Client: The target is a helix-turn-helix domain-containing protein from Acinetobacter.

Target sequence: MNAKNRLNTPVLTIEHLKNVIESGNENAYATAMQLVEKPLLEITLTHTRGNQTKAAEILGLNRGTLRTKLKAHGMIVSEK

Starting minibinder: SEEEEEEEEISKEDKEAVFKVLITIAEALAEELTEETTKKVMEAFEEGIKKVKNPRLLRGLRYLYRMFKRFREALENQ

Folding the sequences together gives this model.
């Protein structure tokens, strides 16, 4: 599987970022940063072939922190 | 400390600066991470971090900057 090609769809992300920030939503900037966080997590996981331990090491995150963020983005499911 | 950091008001200049950084990142991730697009992203982060005053926005930008920088360094060590 070629992980690079998965990143060719963030055109929706750009338009979404614009709409979120211009809407004046009180959570607009937190939402906008999460929209960018997700693809950064994705490219790192792709680079490590899904290895969360290595991805956490690369990003300088605690393993639990990375896992929480991945769950928040729907990139992994809870243990059950 | 008398709660200088509990500001929720975000200036229009800070909003614009953050938006430009985030759009630059999203555009680079959409196309492909090349040496040129990676350089554009690093410069956008550094410029935004210099301009933005709001501590919440700075924290978010510094976090994303650190993630991207570490990922870039990992690629260079491969």
């Amino acid at each position: 599987m070629n992980a690079k090609n998965r990143l060719n769809t963030p055109v929706l992300t750009i338009e979404h970022l614009k709409n979120v920030i211009e809407s004046g939503n009180e959570n607009a900037y937190a939402t906008a940063m999460q929209l960018v966080e997700k693809p950064l997590l994705e490219i790192t996981l792709t680079h490590t072939r899904g290895n969360q331990t290595k991805a956490a090491e690369i990003l300088g995150l605690n393993r639990g922190t990375l896992r929480t963020k991945l769950k928040a983005h729907g990139m992994i499911v809870s243990e059950k | 400390s008398e709660e200088e950091e509990e500001e929720e008001e975000i200036s229009k200049e800070d909003k614009e600066a953050v938006f430009k950084v985030l759009i630059t990142i999203a555009e680079a991730l959409a196309e492909e991470l090349t040496e040129e697009t990676t350089k554009k992203v690093m410069e956008a982060f550094e410029e935004g971090i210099k301009k933005v005053k709001n501590p919440r926005l700075l924290r978010g930008l510094r976090y994303l900057y650190r993630m991207f920088k570490r990922f870039r360094e990992a690629l260079e060590n491969q």

Consultant: All structures and binding effects here, however plausible, are computed rather than measured.

Client: Real talk, is the binder swap Y63D bad news for binding?

Consultant: Yes, predicted binding suffers. Y63, on the binder's third helix, lies against the target's E37 and K69 and hydrogen-bonds to both. Aspartate keeps no lasting contact. It is probably too short to bridge them, and its negative charge may be unwelcome near E37. The starting design remains the reference, our best so far.

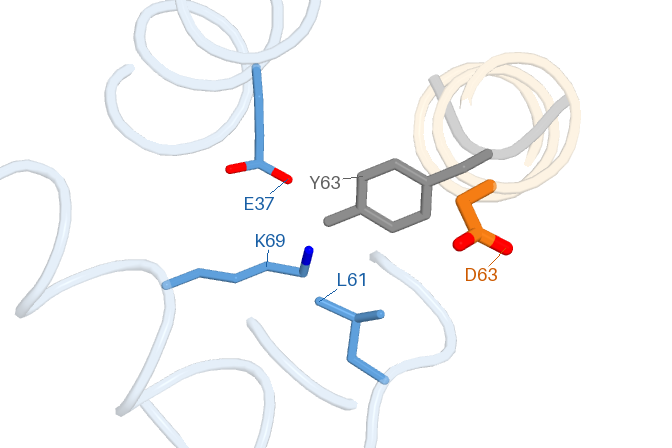
Y63D is shown with the old side chain in gray, the new one in orange, and target residues E37, L61 and K69 in blue. In every panel, a dashed line is a polar contact in that particular model; the text follows the consensus of the predictions, so the two can differ.

Client: If the binder carried K15A and E32G, would it bind more strongly?

Consultant: No, it is predicted to weaken instead. Position 15, on the binder's first helix, touches target Y29 as either lysine or alanine, while loop position 32 has no stable contact either way. Binder L29 loses target L40, but the contacts don't reveal which swap is responsible. Neither is kept.

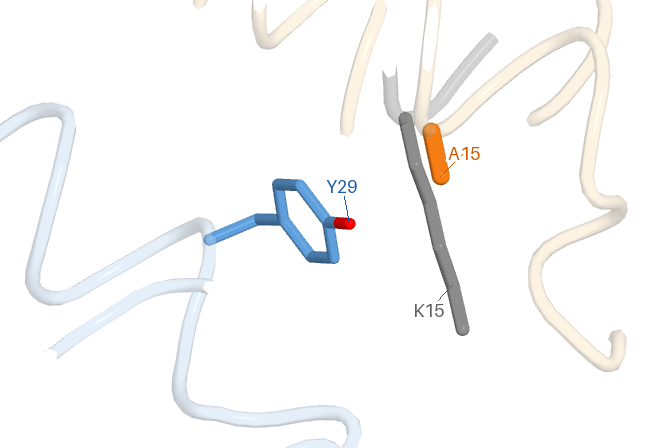
K15A is shown beside target Y29.

Client: Is the R70Y candidate a better binder than the reference?

Consultant: No, it's modelled as a poorer one. R70, on the binder's third helix, rests along target I58, L59 and G60, whereas tyrosine only grazes I58. Binder F71 also loses target H47. A rigid ring may follow this surface less well than a long, flexible arginine, and R70 stays.

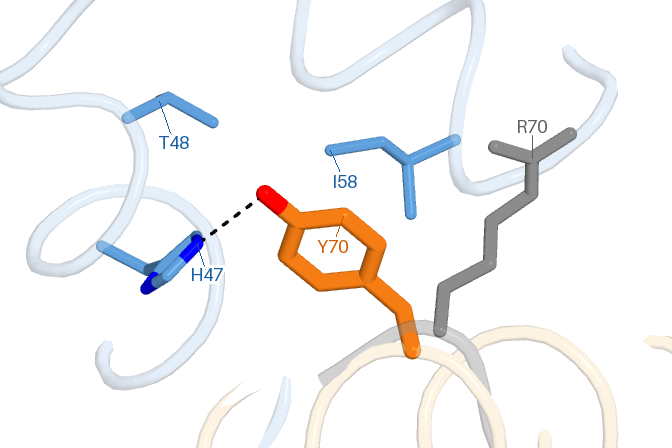
R70Y is shown with target H47, T48 and I58, the old binder overlaid on the new pose.

Client: How do F19L and E35V affect recognition of the target?

Consultant: Predicted recognition improves. Leucine at first-helix position 19 meets target K18 and I21, as phenylalanine does, and second-helix position 35 has no lasting contact before or after. Elsewhere the packing shifts: binder A26, F68 and F71 gain target L12, V36 and L40 respectively, while binder L22, I23 and L29 lose some contact. Neither swap can take the credit alone, and both enter the new reference.

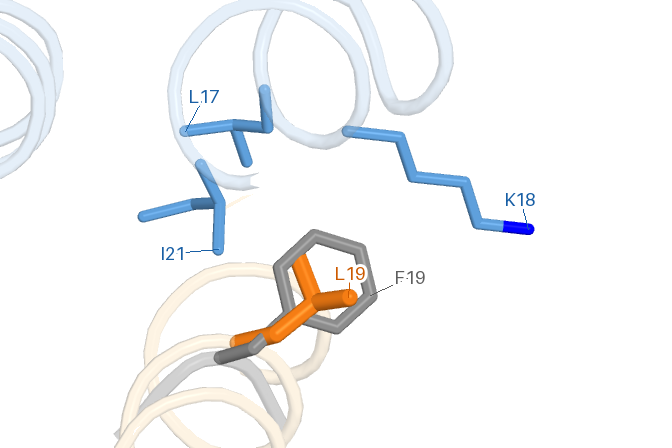
F19L is shown with target L17, K18 and I21.

Client: Suppose R72H is introduced. What happens to binding?

Consultant: Probably little change at all, by the prediction. Neither arginine nor histidine engages the target steadily from this spot on the binder's third helix, which likely explains the indifference. The reference keeps R72.

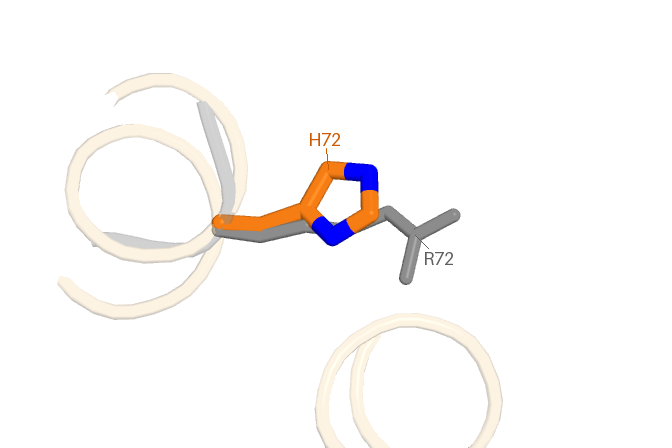
R72H is shown with no target residue near enough to draw.

Client: Is L64S bad news for binding?

Consultant: Yes, predicted binding suffers badly. L64, on the binder's third helix, sits against target M33 and E37, while serine only brushes target Y29 and M33. Binder L61 also loses M33, and binder I10 and K15 lose Y29. A small polar group probably leaves a largely hydrophobic patch underfilled. The swap is dropped.

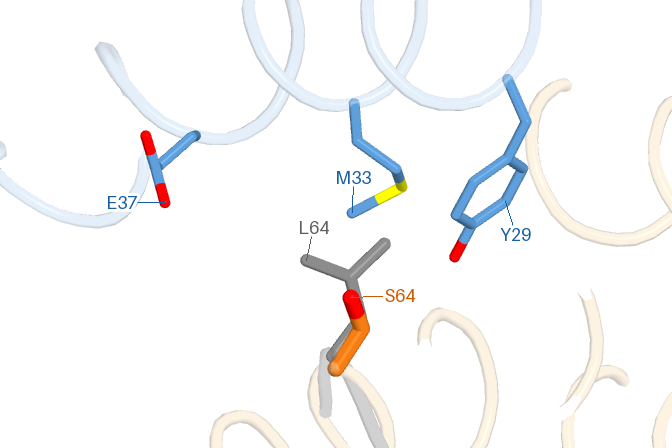
L64S is shown with target Y29, M33 and E37.

Client: If the binder carried I10W, would its binding get stronger?

Consultant: No, it is expected to weaken. I10, in the loop before the binder's first helix, touches target E26 and Y29. Tryptophan keeps Y29 and reaches target I21, G24 and N25, but binder K15 and V18 both lose Y29. The bulky ring may disrupt its neighbours' fit, so touching more residues need not help. I10 stays.

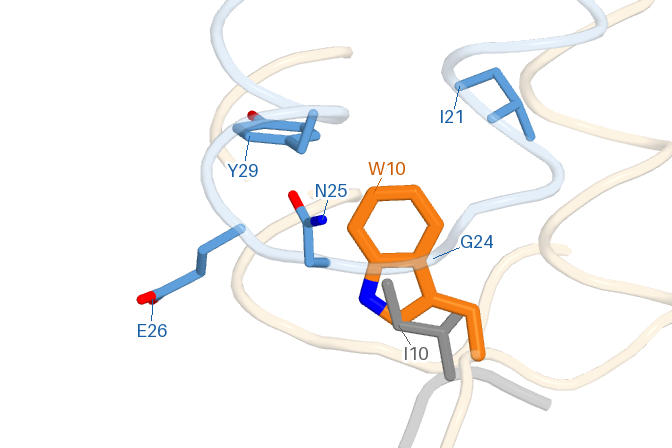
I10W is shown with target I21, G24, N25, E26 and Y29.

Client: Is the candidate with K15W and R70I a better binder than the reference?

Consultant: No, it's predicted to be far poorer. In the reference, binder K15 meets target Y29, and binder R70 meets target I58, L59 and G60. The candidate cannot be placed reliably on the target, so its contacts offer no explanation and the blame can't be divided. Both swaps are discarded.

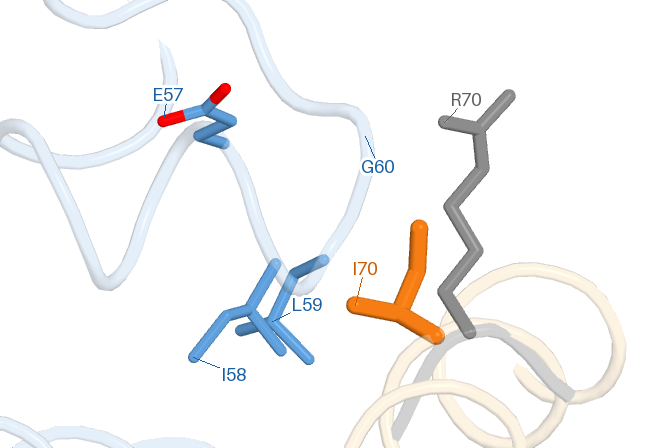
R70I is shown with target E57, I58, L59 and G60, the candidate overlaid on the earlier design's pose.

Client: What do M67Y and F71M do to recognition?

Consultant: Modelled recognition suffers greatly. Both sit on the binder's third helix. Tyrosine at 67 retains methionine's contacts with target L40 and L59 and adds a hydrogen bond to T44. F71 covers target L40, I43, T44 and H47, but methionine there reaches only T44 and I58. Binder Y63 also loses its hydrogen bond to target K69. The new bond may not repay those losses, though either swap could be at fault. The reference is unchanged.

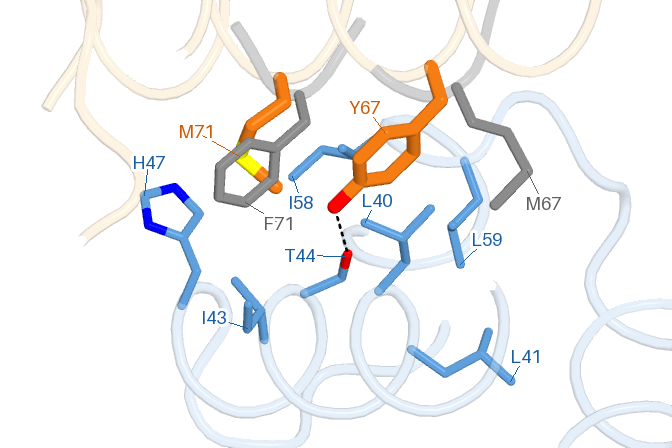
M67Y and F71M are shown with target L40, I43, T44, H47, I58 and L59.

Client: Suppose R56K and L61F go in. What happens to binding?

Consultant: It is predicted to weaken. On the binder's third helix, lysine preserves arginine's salt bridge to target E26, and phenylalanine preserves leucine's contact with target M33. The contacts don't explain the decline, and neither swap is carried forward.

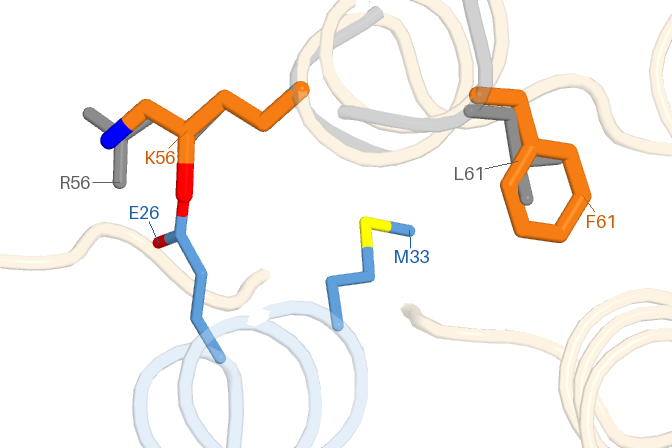
R56K and L61F are shown with target E26 and M33.

Client: Real talk, is L57I bad news?

Consultant: No, it's neutral news for predicted binding. Both isomers lean on target Y29 from the binder's third helix, although binder K15 loses its contact with that ring. Their similar size and greasiness probably make them interchangeable here. The reference keeps L57.

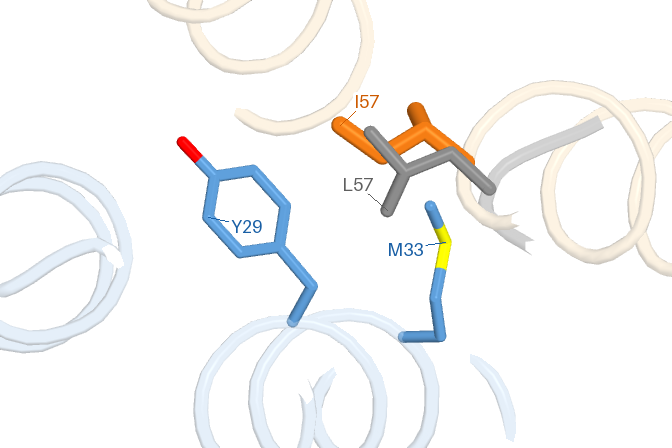
L57I is shown with target Y29 and M33.

Client: With E4R and L64H, would the binder hold on more strongly?

Consultant: No, its computed binding weakens sharply. Binder loop position 4 has no stable target contact in either form. Histidine at 64 still touches target M33 and hydrogen-bonds to E37, but binder Y63 loses E37 and binder L61 loses M33. Given the serine result, I suspect polar side chains suit position 64 poorly, though this pair doesn't isolate that swap. Neither is kept.

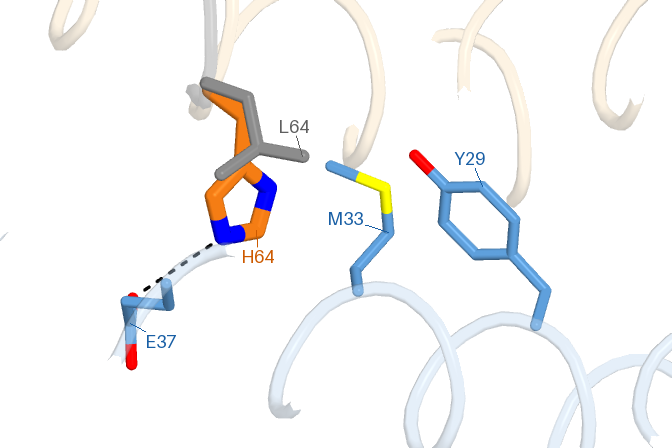
L64H is shown with target Y29, M33 and E37.

Client: Does the candidate with K15F and G60H bind better than the reference?

Consultant: No, it's a much poorer binder in the prediction. Phenylalanine at binder position 15 trades target Y29 for I21. On the binder's third helix, G60 hardly reaches target M33, whereas histidine presses against it. Losing the lysine or crowding the space beside M33 could each be costly, and the two can't be separated. The reference stands.

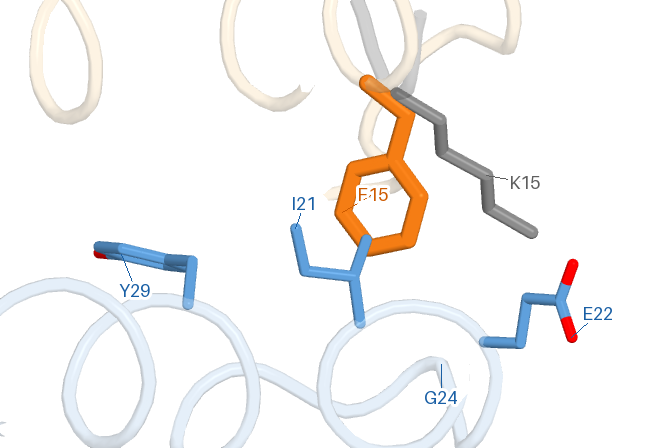
K15F is shown with target I21, E22, G24 and Y29.

Client: How does the binder's L29Y swap affect recognition?

Consultant: Recognition is predicted to improve. Leucine at this first-helix position touches only target P39. Tyrosine settles among target L12, V36, P39, L40 and I43, and hydrogen-bonds to the backbone of V36 and L40. The ring seems to fill a hydrophobic hollow while its hydroxyl finds polar partners. Elsewhere, binder N54 gains a hydrogen bond to target E26. This candidate becomes the reference.

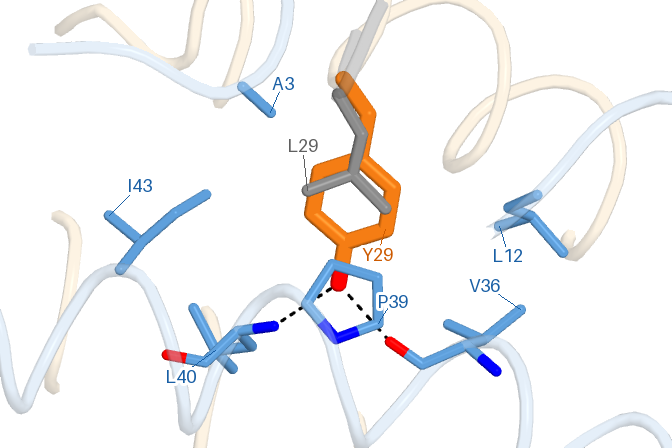
L29Y is shown with target A3, L12, V36, P39, L40 and I43.

Client: Suppose L19F and N54S are introduced. What happens then?

Consultant: Little change in binding is expected. Phenylalanine, back at binder position 19, touches target K18 and I21 just as leucine does. Serine at loop position 54 keeps asparagine's hydrogen bond to target E26. Each seems to do its predecessor's job, which cautions against crediting the earlier gain to F19L alone. The reference keeps L19 and N54.

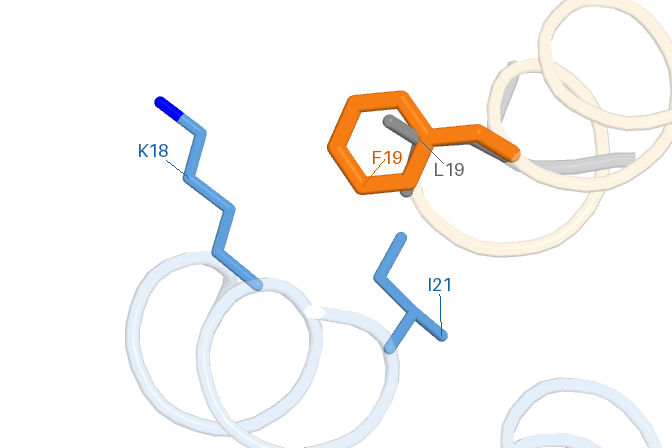
L19F is shown with target K18 and I21.

Client: Are E9P and N54R bad news for binding?

Consultant: No, good news: predicted binding rises. Both lie in binder loops, and position 9 has no lasting target contact before or after. Arginine at 54 lies against target E26 and replaces the neutral side chain's hydrogen bond with a salt bridge. That charge pairing is a plausible cause, but proline could also contribute by stiffening its loop. Both join the reference.

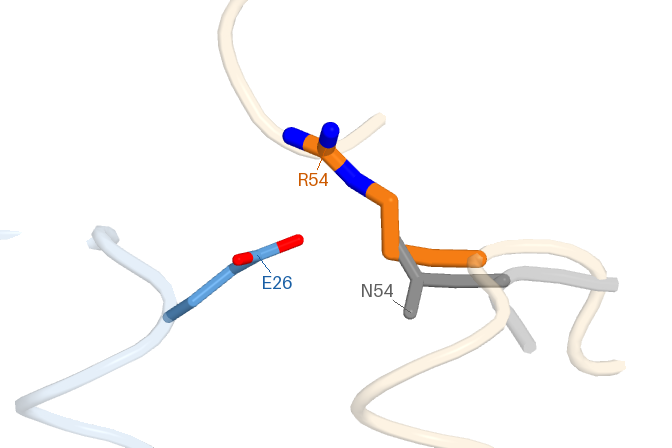
N54R is shown with target E26.

Client: Which design is best overall?

Consultant: That latest reference, which carries E9P, F19L, L29Y, E35V and N54R. It is predicted to bind far better than the start, and its interface is modelled with confidence.

Final sequence: SEEEEEEEPISKEDKEAVLKVLITIAEAYAEELTVETTKKVMEAFEEGIKKVKRPRLLRGLRYLYRMFKRFREALENQ

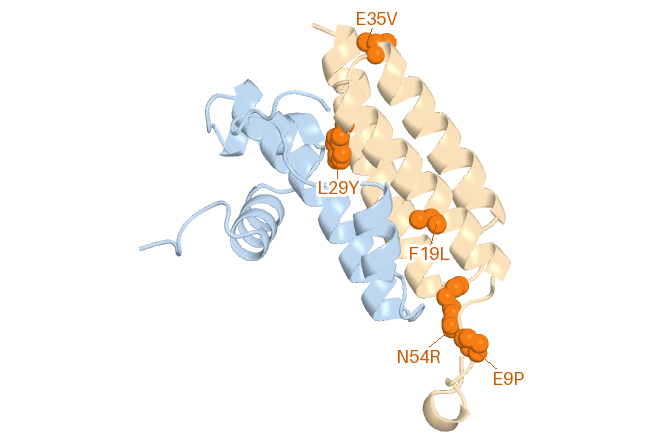
The whole final complex is shown with the target in pale blue, the binder in pale orange, and side chains that differ from the start as orange spheres.

Client: So what does this target want from a binder?

Consultant: The predictions favor a hydrophobic face built from the binder's first and third helices. On the first, they favor tyrosine at 29, reaching the backbone of target V36 and L40, alongside nonpolar L22, I23, I25 and A26. On the third, binder L61 and L64 cover target M33, while binder M67, F68 and F71 gather around target L40. The target's own Y29 is cradled by binder I10, K15, V18 and L57. Isoleucine also serves at 57, and either leucine or phenylalanine appears acceptable at 19.

Around that face, they favor binder Y63 hydrogen-bonding to target K69, binder R70 lying along target L59 and G60, and arginines at 54 and 56 pairing with target E26, though support for those last two comes only from paired swaps.

They argue against aspartate at 63, serine at 64, tryptophan at 10 and tyrosine at 70. With less certainty about the individual swaps, they also discourage histidine at 64, replacing K15, and the pairs M67Y with F71M and R56K with L61F. A larger side chain or an extra hydrogen bond seems most useful where it leaves the neighbouring contacts largely intact.